# Nanobody replacements against ALG13

The target is UDP-N-acetylglucosamine transferase subunit ALG13 from an unclassified Microbacterium.

Target sequence: MPSVLDEFDAFASEAPEHALRVFVTLGTIRPYRFDALVEGVLSSGVATDSTVWQLGVTSRAGLPGKVFEQMSSAAFDEAVAEADVVVTHAGVGSILALLNAGKFPIVVARRRARGEHVDDHQLQAAALIERTGVGVVAEPHEVTPGLVEHAARMRVLAR

Starting nanobody, numbered sequentially along the chain: QVQLQESGGGLVQAGGSLRLSCAVSGSLSGIVSMGWYRQAPGKQREFVASISRGGRTKYRDSVKGRFTISRDNAKNTVYLQMNSLKPEDTAVYYCNARKLSGGSLAGLDDYWGQGTQVTVSS

Predicted complex (target, then binder):
């Protein structure tokens, strides 16, 4: 069966003329934290004062930028529109919203082994991203400045 | 693992046309985008055009309406038709393939050809 992701197509675009703005979104799944992704983004040095974080139940002191537990639909859409790159958990709804907004997402699946979800079901969405090529799948420590730079030079369009 | 070979460059008068070709070989699975970039002396390499797996195209604003990117899947060849050429289009043109990394580190890899010179005289 064709997946809903088959309706999208990715292509290279011009690099932004400004410093890259990153939106990190973990979803709102309770009670599961996604600390590994927050730490991965921090340790790689990609986060700046312009970074927006939507963290759900995950908390971390001292994050640069703006931090939200939850966002209204309007605030979420604005964060997506303003971002050059979105780093997202592998929630299907989040991924679809990003693709519809023309973003080439960096997708990081929550893992049972890290206590990030009840099971590894997000790996299914991650596998679809890899197969369709409408985003890139990464582990938390793989969200590097180089990957962010490459993702910023990609766009997505619906067919 | 991807090899790109450009051809079709040359000298042309302003207002003229050229067609660039890029033959693509090697491991093609995982390529998400093919495209053309250009670099004039003393300037940074700049985006010109791209084409997706599904045939959708994107152009730099200064070439939109004059340049057309296309692909012949049977020949594994990407083209750039350049019409209404201007002296400002003078550059070395590079074919690009952007491919999802297949190794242990997630990423996107760029593959480049060696380039073909386009010179537009007034």
């Amino acid at each position: 069966m064709p997946s809903v992701l088959d309706e999208f197509d990715a292509f290279a675009s011009e690099a932004p003329e400004h410093a890259l703005r990153v939106f990190v979104t973990l979803g709102t799944i309770r009670p599961y934290r996604f600390d590994a992704l927050v730490e991965g983004v921090l340790s790689s040095g990609v986060a700046t004062d312009s970074t927006v974080w939507q963290l759900g139940v995950t908390s971390r002191a001292g994050l640069p930028g703006k931090v939200f537990e939850q966002m209204s639909s309007a605030a979420f859409d604005e964060a997506v529109a303003e971002a050059d790159v979105v780093v997202t958990h592998a929630g299907v709804g989040s991924i679809l919203a990003l693709l519809n907004a023309g973003k080439f997402p960096i997708v990081v699946a929550r893992r049972r082994a890290r206590g990030e979800h009840v099971d590894d079901h997000q790996l299914q969405a991650a596998a679809l991203i890899e197969r369709t090529g409408v985003g890139v799948v990464a582990e938390p420590h793989e969200v590097t400045p180089g990957l962010v730079e490459h993702a910023a030079r990609m766009r997505v369009l619906a067919r | 693992q991807v090899q790109l070979q450009e051809s079709g460059g040359g000298l042309v008068q302003a207002g003229g046309s050229l067609r660039l070709s890029c033959a693509v070989s090697g491991s093609l699975s995982g390529i998400v985008s093919m495209g053309w970039y250009r670099q004039a002396p003393g300037k940074q390499r700049e985006f010109v055009a791209s084409i997706s797996r599904g045939g959708r195209t994107k152009y730099r604003d200064s070439v939109k309406g004059r340049f057309t990117i296309s692909r012949d899947n049977a020949k594994n060849t990407v083209y750039l038709q350049m019409n209404s050429l201007k002296p400002e289009d003078t550059a070395v043109y590079y074919c690009n393939a952007r491919k999802l990394s297949g190794g242990s580190l997630a990423g996107l890899d760029d593959y480049w050809g060696q380039g073909t010179q386009v010179t537009v005289s007034s």

All structures and outcomes here are model predictions, and none has been checked by experiment.

## Mutant 1: p.Arg98Phe

Replacing Arg98 in the binder's CDR3 with phenylalanine is predicted to boost binding. The arginine touches target Met154 and hydrogen-bonds to the backbone of target Arg153, but it also brings two positive charges together. Phenylalanine trades that bond for packing against target Ala12, His150, Arg153 and Met154, and binder Leu100 now reaches target Gly133. Less repulsion and broader packing probably both help. Phe98 is carried forward.

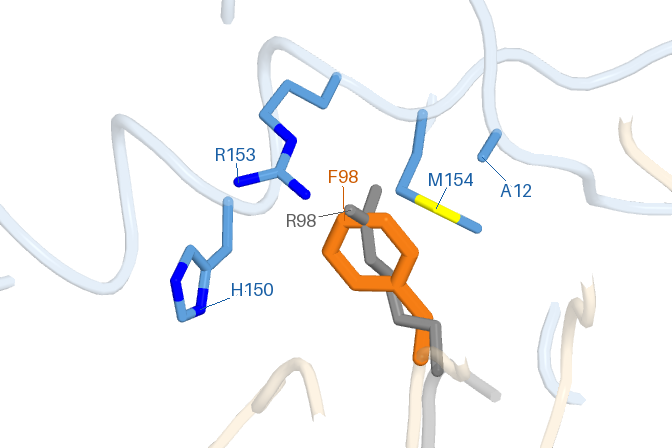
The p.Arg98Phe replacement, with the old side chain in gray, the new one in orange and target Ala12, His150, Arg153 and Met154 in blue. Each close-up shows one of several predicted models, with close polar atoms joined by dashes; the description keeps to bonds found in a majority of the models.

## Mutant 2: p.Ser33Asn

With asparagine for Ser33 in CDR1, the nanobody is expected to be a much weaker binder than the best design so far. Serine rests against target Phe11 and hydrogen-bonds to the backbone of target Ala12. The longer asparagine touches both residues but loses the bond. A new hydrogen bond from binder Tyr37 to target Arg153 apparently cannot compensate, and Ser33 stays.

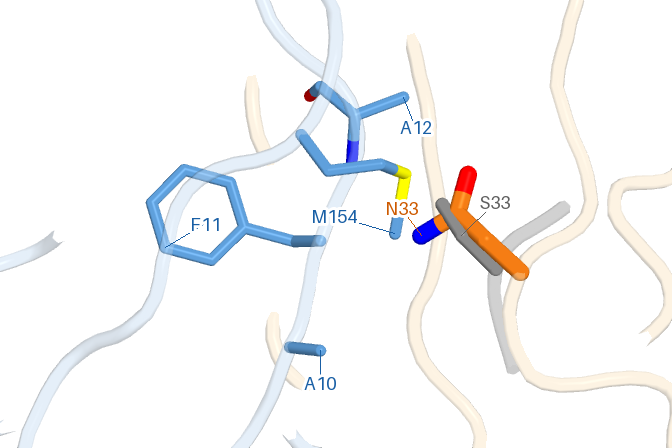
The p.Ser33Asn replacement beside target Ala10, Phe11, Ala12 and Met154.

## Mutant 3: p.Ser52Asp, p.Lys58Asp, p.Ala106Gly

Aspartates at CDR2 positions 52 and 58, with glycine at CDR3 position 106, make a mutant that is far inferior by the score. Ser52's hydrogen bond to target Asp9 gives way to a close approach of negative charges, and binder Gly54 also loses its bond to Asp9. Asp58 still touches target Phe11 and adds a hydrogen bond to target Ser13. Gly106 gives up alanine's contact with target Ala138 and its backbone bond to target Glu142. Repulsion at Asp9 is plausible, though not isolated. None of these is kept.

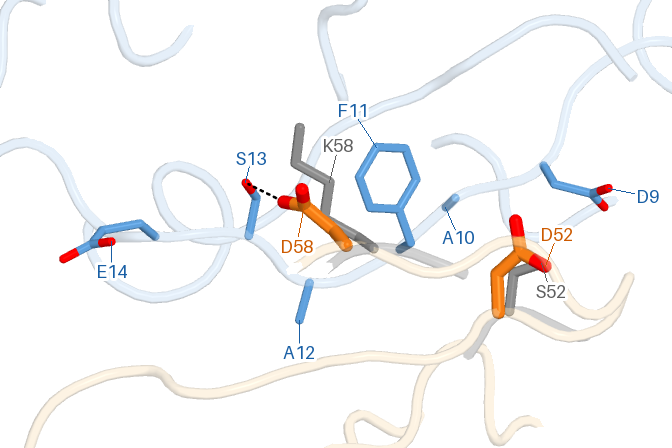
The p.Ser52Asp and p.Lys58Asp replacements along target Asp9 through Glu14.

## Mutant 4: p.Val32Ser

Serine in place of CDR1 Val32 is expected to reduce affinity sharply. Valine lies against target Gly133, where the lack of a side chain leaves room for a close approach. The serine mutant cannot be placed reliably on the target, so lost nonpolar packing is only an inference. Val32 remains.

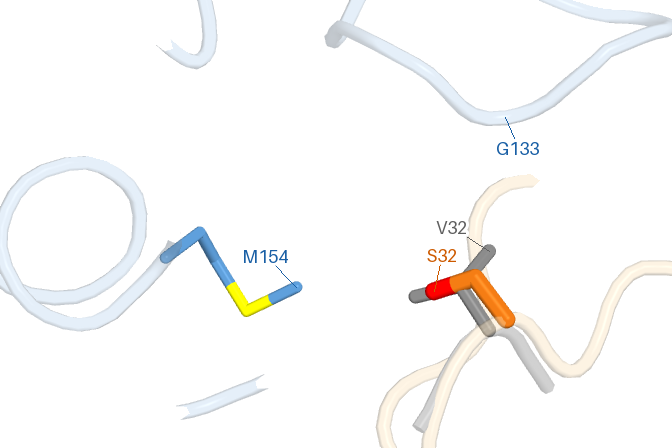
The p.Val32Ser replacement near target Gly133 and Met154.

## Mutant 5: p.Val32Ser, p.Phe98Tyr, p.Leu100Phe

Combining Ser32 with tyrosine at 98 and phenylalanine at 100, both in CDR3, is predicted to diminish binding greatly. In the best design so far, Phe98 nestles by target His150 and Met154, while Leu100 covers target Gly133 and Val136. The mutant yields no dependable binding geometry. Ser32 alone already causes a large setback, so the two aromatic replacements cannot be judged separately. All are dropped.

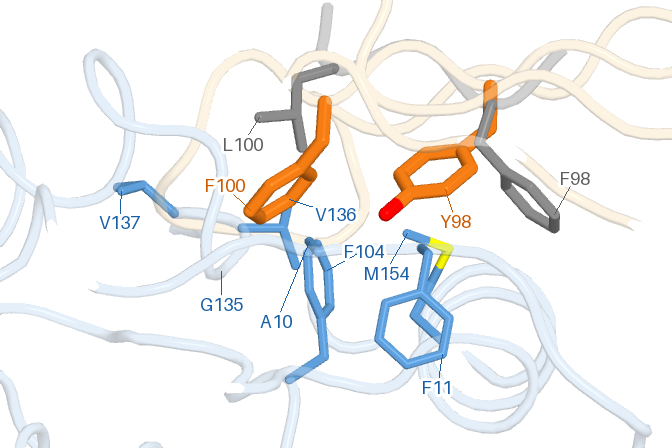
The p.Phe98Tyr and p.Leu100Phe replacements overlaid on the earlier design's pose, near target Phe11, Phe104, Val136 and Met154.

## Mutant 6: p.Ser50Leu, p.Phe98Glu, p.Asp110Gln

This mutant, with Leu50 in CDR2 and Glu98 and Gln110 in CDR3, is far inferior by the score. It removes Ser50's hydroxyl, which bonds to the backbone of target Ala12, along with the Phe98 ring and the Asp110 charge that pairs with target Arg153. The new complex is too uncertain to show which loss matters, and the set is discarded.

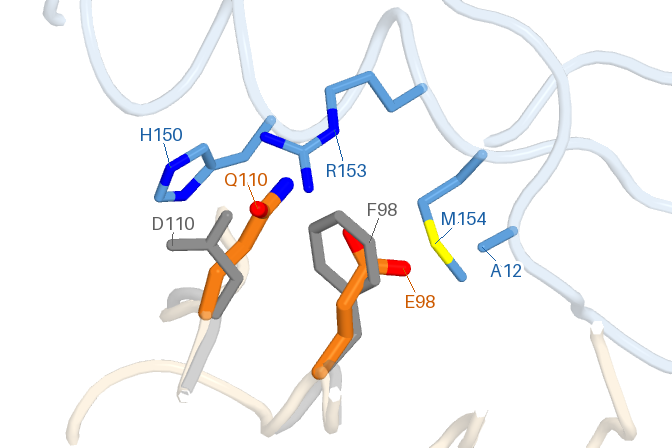
The p.Phe98Glu and p.Asp110Gln replacements superimposed on the earlier design's pose, with target Ala12, His150, Arg153 and Met154.

## Mutant 7: p.Phe98Tyr, p.Leu100Phe, p.Ala106Leu

Placing Tyr98, Phe100 and Leu106 together in CDR3 is expected to give a much weaker binder. Each enlarges a residue already touching the target: Phe98 at Met154, Leu100 at Val136 and Ala106 at Ala138, among other contacts. Crowding is a reasonable guess, but no trustworthy arrangement emerges to confirm it. The earlier loop is retained.

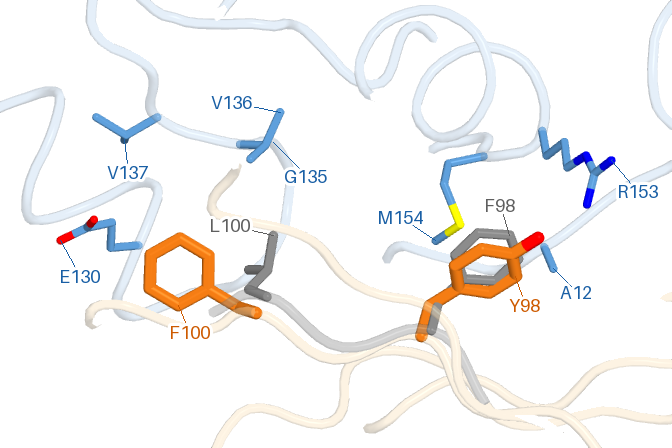
The p.Leu100Phe and p.Phe98Tyr replacements among target residues including Ala12, Val136, Arg153 and Met154.

## Mutant 8: p.Gly54Trp

Tryptophan in place of CDR2 Gly54 is expected to enhance affinity. Glycine offers only a backbone hydrogen bond to target Asp9. Tryptophan instead lies against both Asp9 and target Arg159, and binder Tyr37 gains a hydrogen bond to target Arg153. The added contact surface probably outweighs the lost bond. Trp54 joins Phe98 in the best design so far.

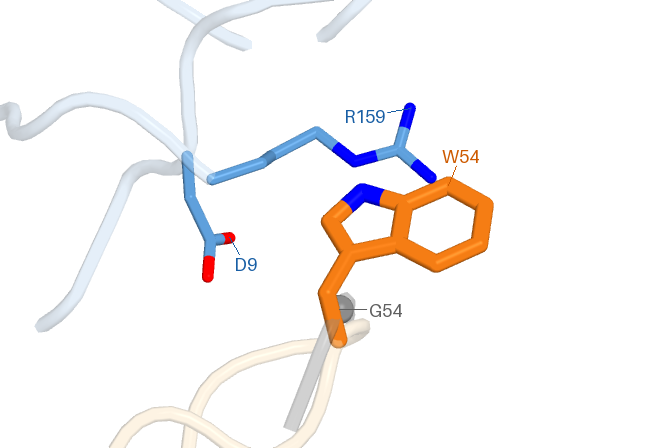
The p.Gly54Trp replacement with target Asp9 and Arg159.

## Mutant 9: p.Phe98Glu

Glutamate alone at CDR3 position 98 is predicted to diminish binding severely. Phenylalanine sits among target Ala12, His150, Arg153 and Met154, whereas the glutamate mutant has no reliable placement. Although an acid might seem a natural partner for Arg153, this site appears to prefer nonpolar packing to either charge tried. Phe98 stays.

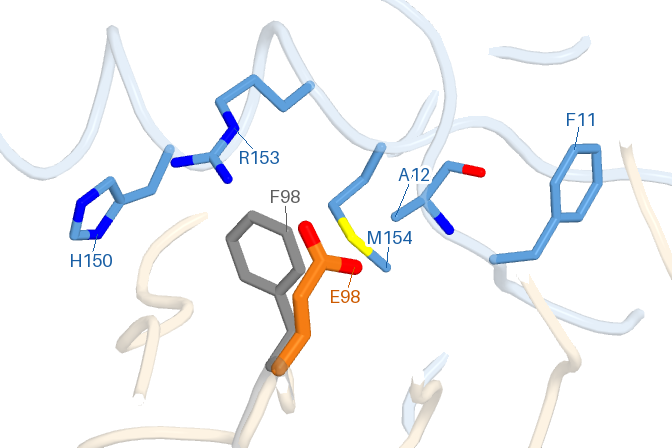
The p.Phe98Glu replacement mapped onto the earlier design's pose, with target Phe11, Ala12, His150, Arg153 and Met154.

## Mutant 10: p.Val32Thr

The mutant with threonine at CDR1 position 32 is far inferior by the score. Threonine touches target Gly133 as valine does, and binder Ser52 gains contact with target Phe11, so the contacts do not explain the drop. Exchanging a methyl for a hydroxyl may carry a cost in shedding water. Valine is kept.

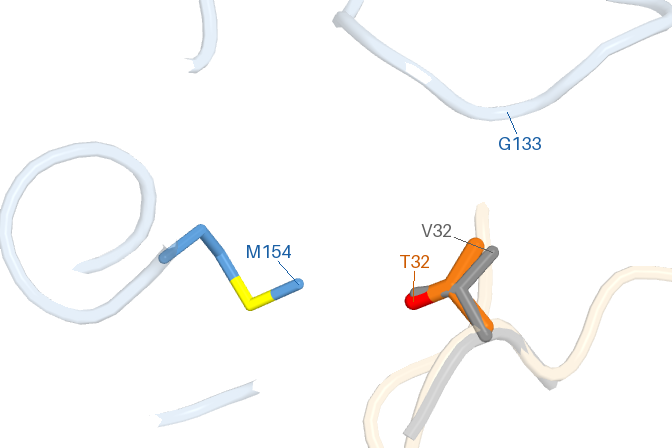
The p.Val32Thr replacement next to target Gly133 and Met154.

## Mutant 11: p.Ser52His

Histidine for Ser52 in CDR2 is expected to reduce affinity substantially. Serine's small hydroxyl hydrogen-bonds to target Asp9, and a ring may be too bulky to reproduce that geometry. The mutant's own contacts cannot be assigned with confidence. Ser52 remains.

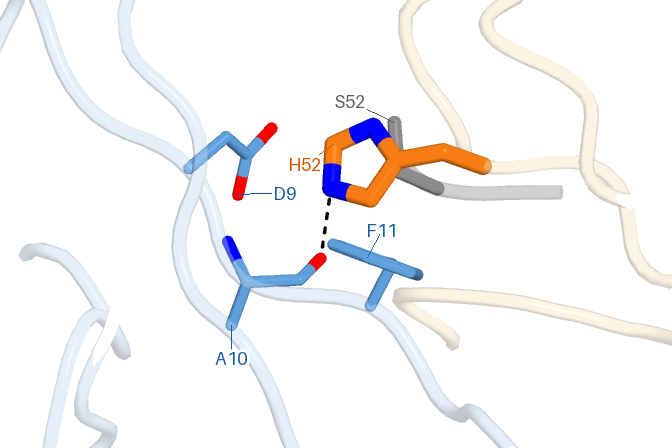
The p.Ser52His replacement beside target Asp9, Ala10 and Phe11.

## Mutant 12: p.Trp54Asn

Changing CDR2 Trp54 to asparagine leaves predicted binding about the same. Asparagine preserves contact with target Asp9 and Arg159 and adds a hydrogen bond to Asp9. That bond may offset its smaller surface, suggesting that an aromatic ring is not essential here. With no clear gain, Trp54 is retained.

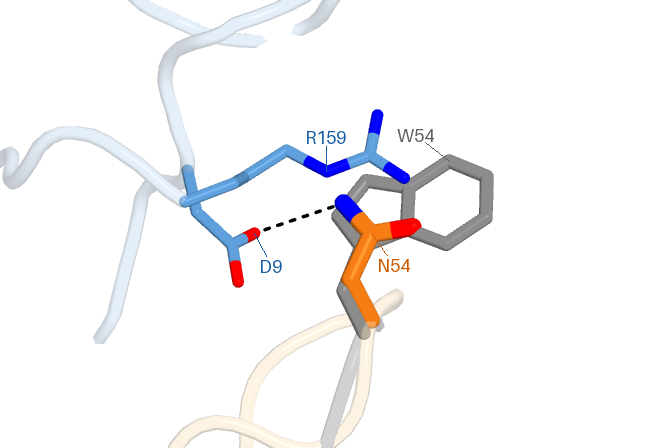
The p.Trp54Asn replacement alongside target Asp9 and Arg159.

## Mutant 13: p.Ser33Gly, p.Phe98Ile, p.Leu108Ala

With Gly33 in CDR1 and Ile98 and Ala108 in CDR3, the nanobody is expected to be a far weaker binder. The replacements remove the hydroxyl that bonds to target Ala12, shrink the side chain beside target Met154 and trim the leucine lying on target Phe104 and His150. Lost contact is a likely cause, but the modelled complex is unreliable and no single replacement can be blamed. None is adopted.

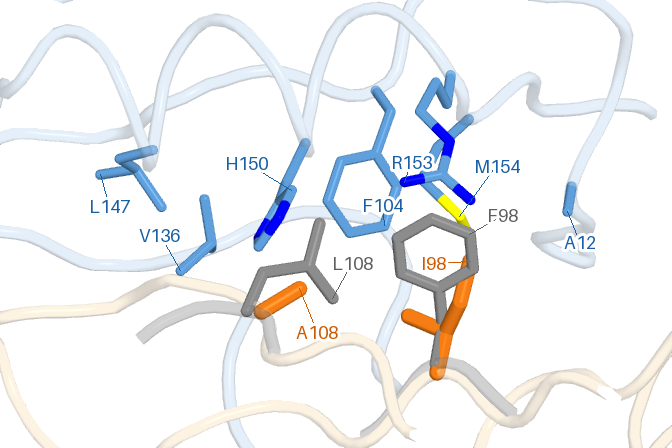
The p.Leu108Ala and p.Phe98Ile replacements overlaid on the earlier design's pose, near target Ala12, Phe104, His150 and Met154.

## Mutant 14: p.Lys58Ile

Isoleucine for Lys58 in CDR2 is predicted to diminish binding markedly. The flexible lysine runs along target Phe11 and Ser13. A branched, wholly nonpolar side chain may suit this spot poorly, although the mutant settles into no convincing binding mode that would show why. The replacement is dropped.

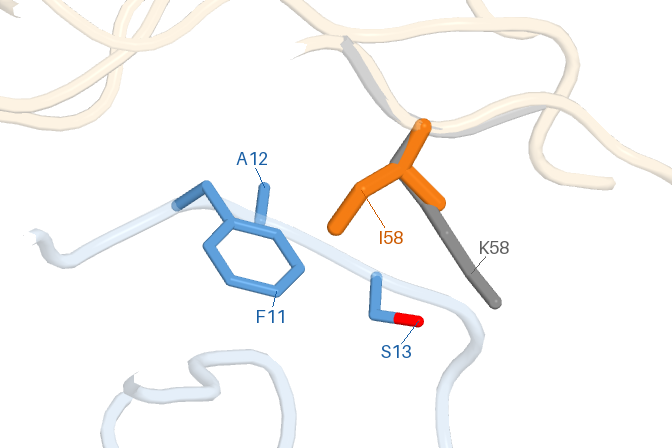
The p.Lys58Ile replacement set onto the earlier design's pose, with target Phe11, Ala12 and Ser13.

## Mutant 15: p.Ser52Leu, p.Trp54Thr, p.Asp110Val

Leu52 and Thr54 in CDR2, together with Val110 in CDR3, are expected to reduce affinity greatly. Leucine cannot supply serine's hydrogen bond to target Asp9, and threonine offers target Arg159 less surface than tryptophan. Valine cannot reproduce aspartate's hydrogen bond to target His150 or its salt bridge to target Arg153. The new contacts are unresolved, as is each replacement's share of the effect. The best design so far stands.

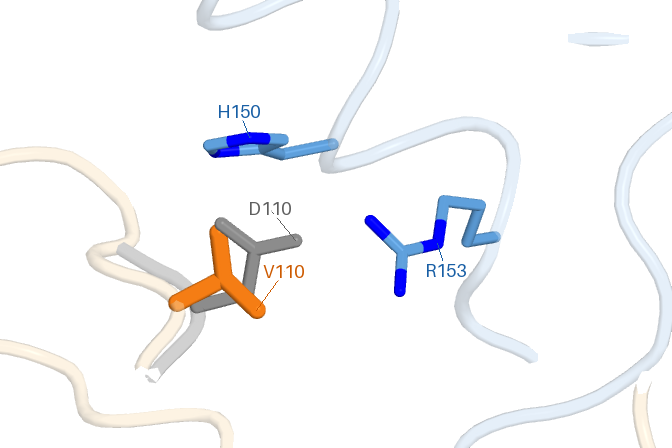
The p.Asp110Val replacement superimposed on the earlier design's pose, with target His150 and Arg153.

## Mutant 16: p.Arg56Gly, p.Leu105Val, p.Leu108Phe

The combination of Gly56 in CDR2 with Val105 and Phe108 in CDR3 is far inferior by the score. Arg56 contacts target Phe11 and Leu157 and bonds to the backbone of target Ala158, while glycine merely grazes target Asp9. Position 105 hardly meets the target in either form. Phe108 keeps leucine's packing partners and adds target Leu147, but loses the backbone bond to target His150. Binder Val32 and Asp110 also lose packing contacts. These losses probably outweigh the gains, and nothing is carried forward.

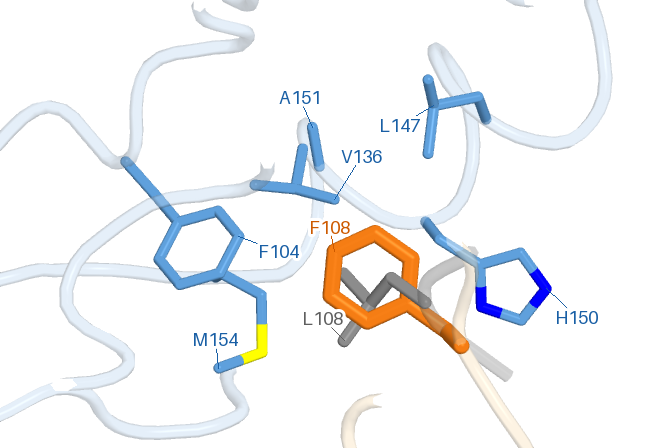
The p.Leu108Phe replacement among target residues including Phe104, Val136, Leu147 and His150.

## Mutant 17: p.Lys58Ser, p.Gly107Lys, p.Asp110Ala

The combination of Ser58 in CDR2 with Lys107 and Ala110 in CDR3 is superior by the score. Where Gly107 only brushes the target, lysine extends along target Leu147 and Glu142 and forms a salt bridge with the latter. Ser58 still touches target Phe11, though no longer Ser13. Ala110 stays against target His150 but gives up the hydrogen bond to it and the salt bridge to target Arg153, and binder Tyr37 loses its bond to Arg153 too. The new charge pair may drive the gain, but no mutant isolates it. All three replacements are kept.

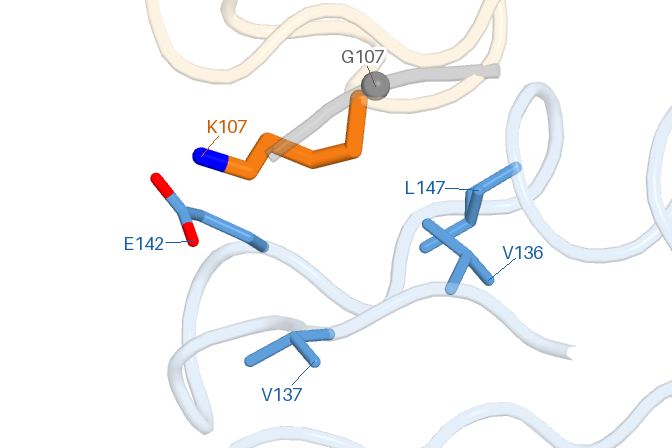
The p.Gly107Lys replacement with target Val136, Val137, Glu142 and Leu147.

## Mutant 18: p.Val32Gly

Glycine at CDR1 position 32 is expected to make a much weaker binder. Contact with target Gly133 disappears, binder Arg53 loses its bond to the backbone of target Thr132, and binder Phe98 no longer touches target Ala12 or Arg153. New contacts from binder Gly103 to target Glu130 and from binder Leu108 to target Leu147 suggest a shifted interface. Valine may help seat the neighbouring loops, and it stays.

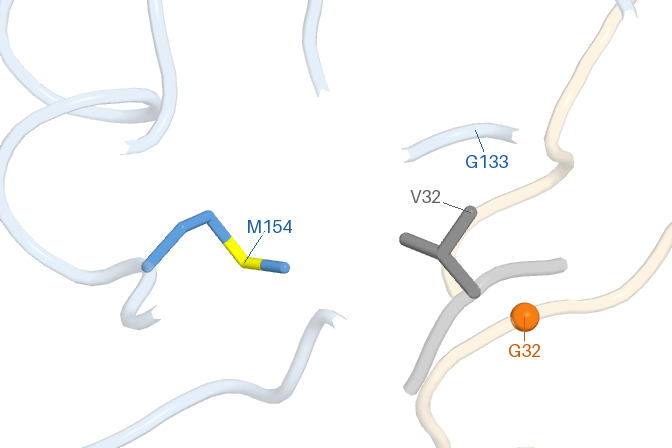
The p.Val32Gly replacement by target Gly133 and Met154.

## The design with p.Gly54Trp, p.Lys58Ser, p.Arg98Phe, p.Gly107Lys and p.Asp110Ala

Mutant 17 is the best overall. It is expected to be a much stronger binder than the starting nanobody, and its interface is modelled with confidence.

Final sequence: QVQLQESGGGLVQAGGSLRLSCAVSGSLSGIVSMGWYRQAPGKQREFVASISRWGRTSYRDSVKGRFTISRDNAKNTVYLQMNSLKPEDTAVYYCNAFKLSGGSLAKLDAYWGQGTQVTVSS

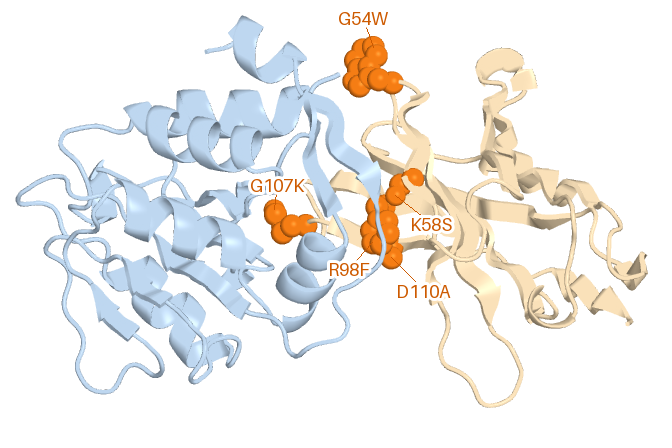
The whole final complex, with the target in pale blue, the binder in pale orange and side chains that differ from the start as orange spheres.

## What this target wants from a binder

In CDR3, the predictions favor nonpolar packing: Phe98 against target Ala12, His150, Arg153 and Met154, Leu100 against target Gly133 and Val136, and Leu108 against target Phe104 and His150. Lys107, paired with target Glu142, is favored as part of a set with Ser58 and Ala110, which also suggests that a salt bridge to target Arg153 is dispensable.

Along target Asp9 to Ala12, they favor small hydrogen-bonding side chains, supplied by binder Ser33, Ser50 and Ser52, although position 50 is varied only in combination. Position 54 benefits from reaching target Asp9 and Arg159, with tryptophan and asparagine about equal. Valine at 32, against target Gly133, outperforms every alternative tried. The favored design also keeps binder Arg53 and Arg56 bonded to the target backbone and framework Arg60 paired with target Glu14.

The predictions argue against a charge at binder position 98, a smaller or polar residue at 32, larger side chains at 33 or 52, and isoleucine at 58. Removing Arg56 or resizing Leu100 or Leu108 also looks risky, though that evidence comes only from combined replacements.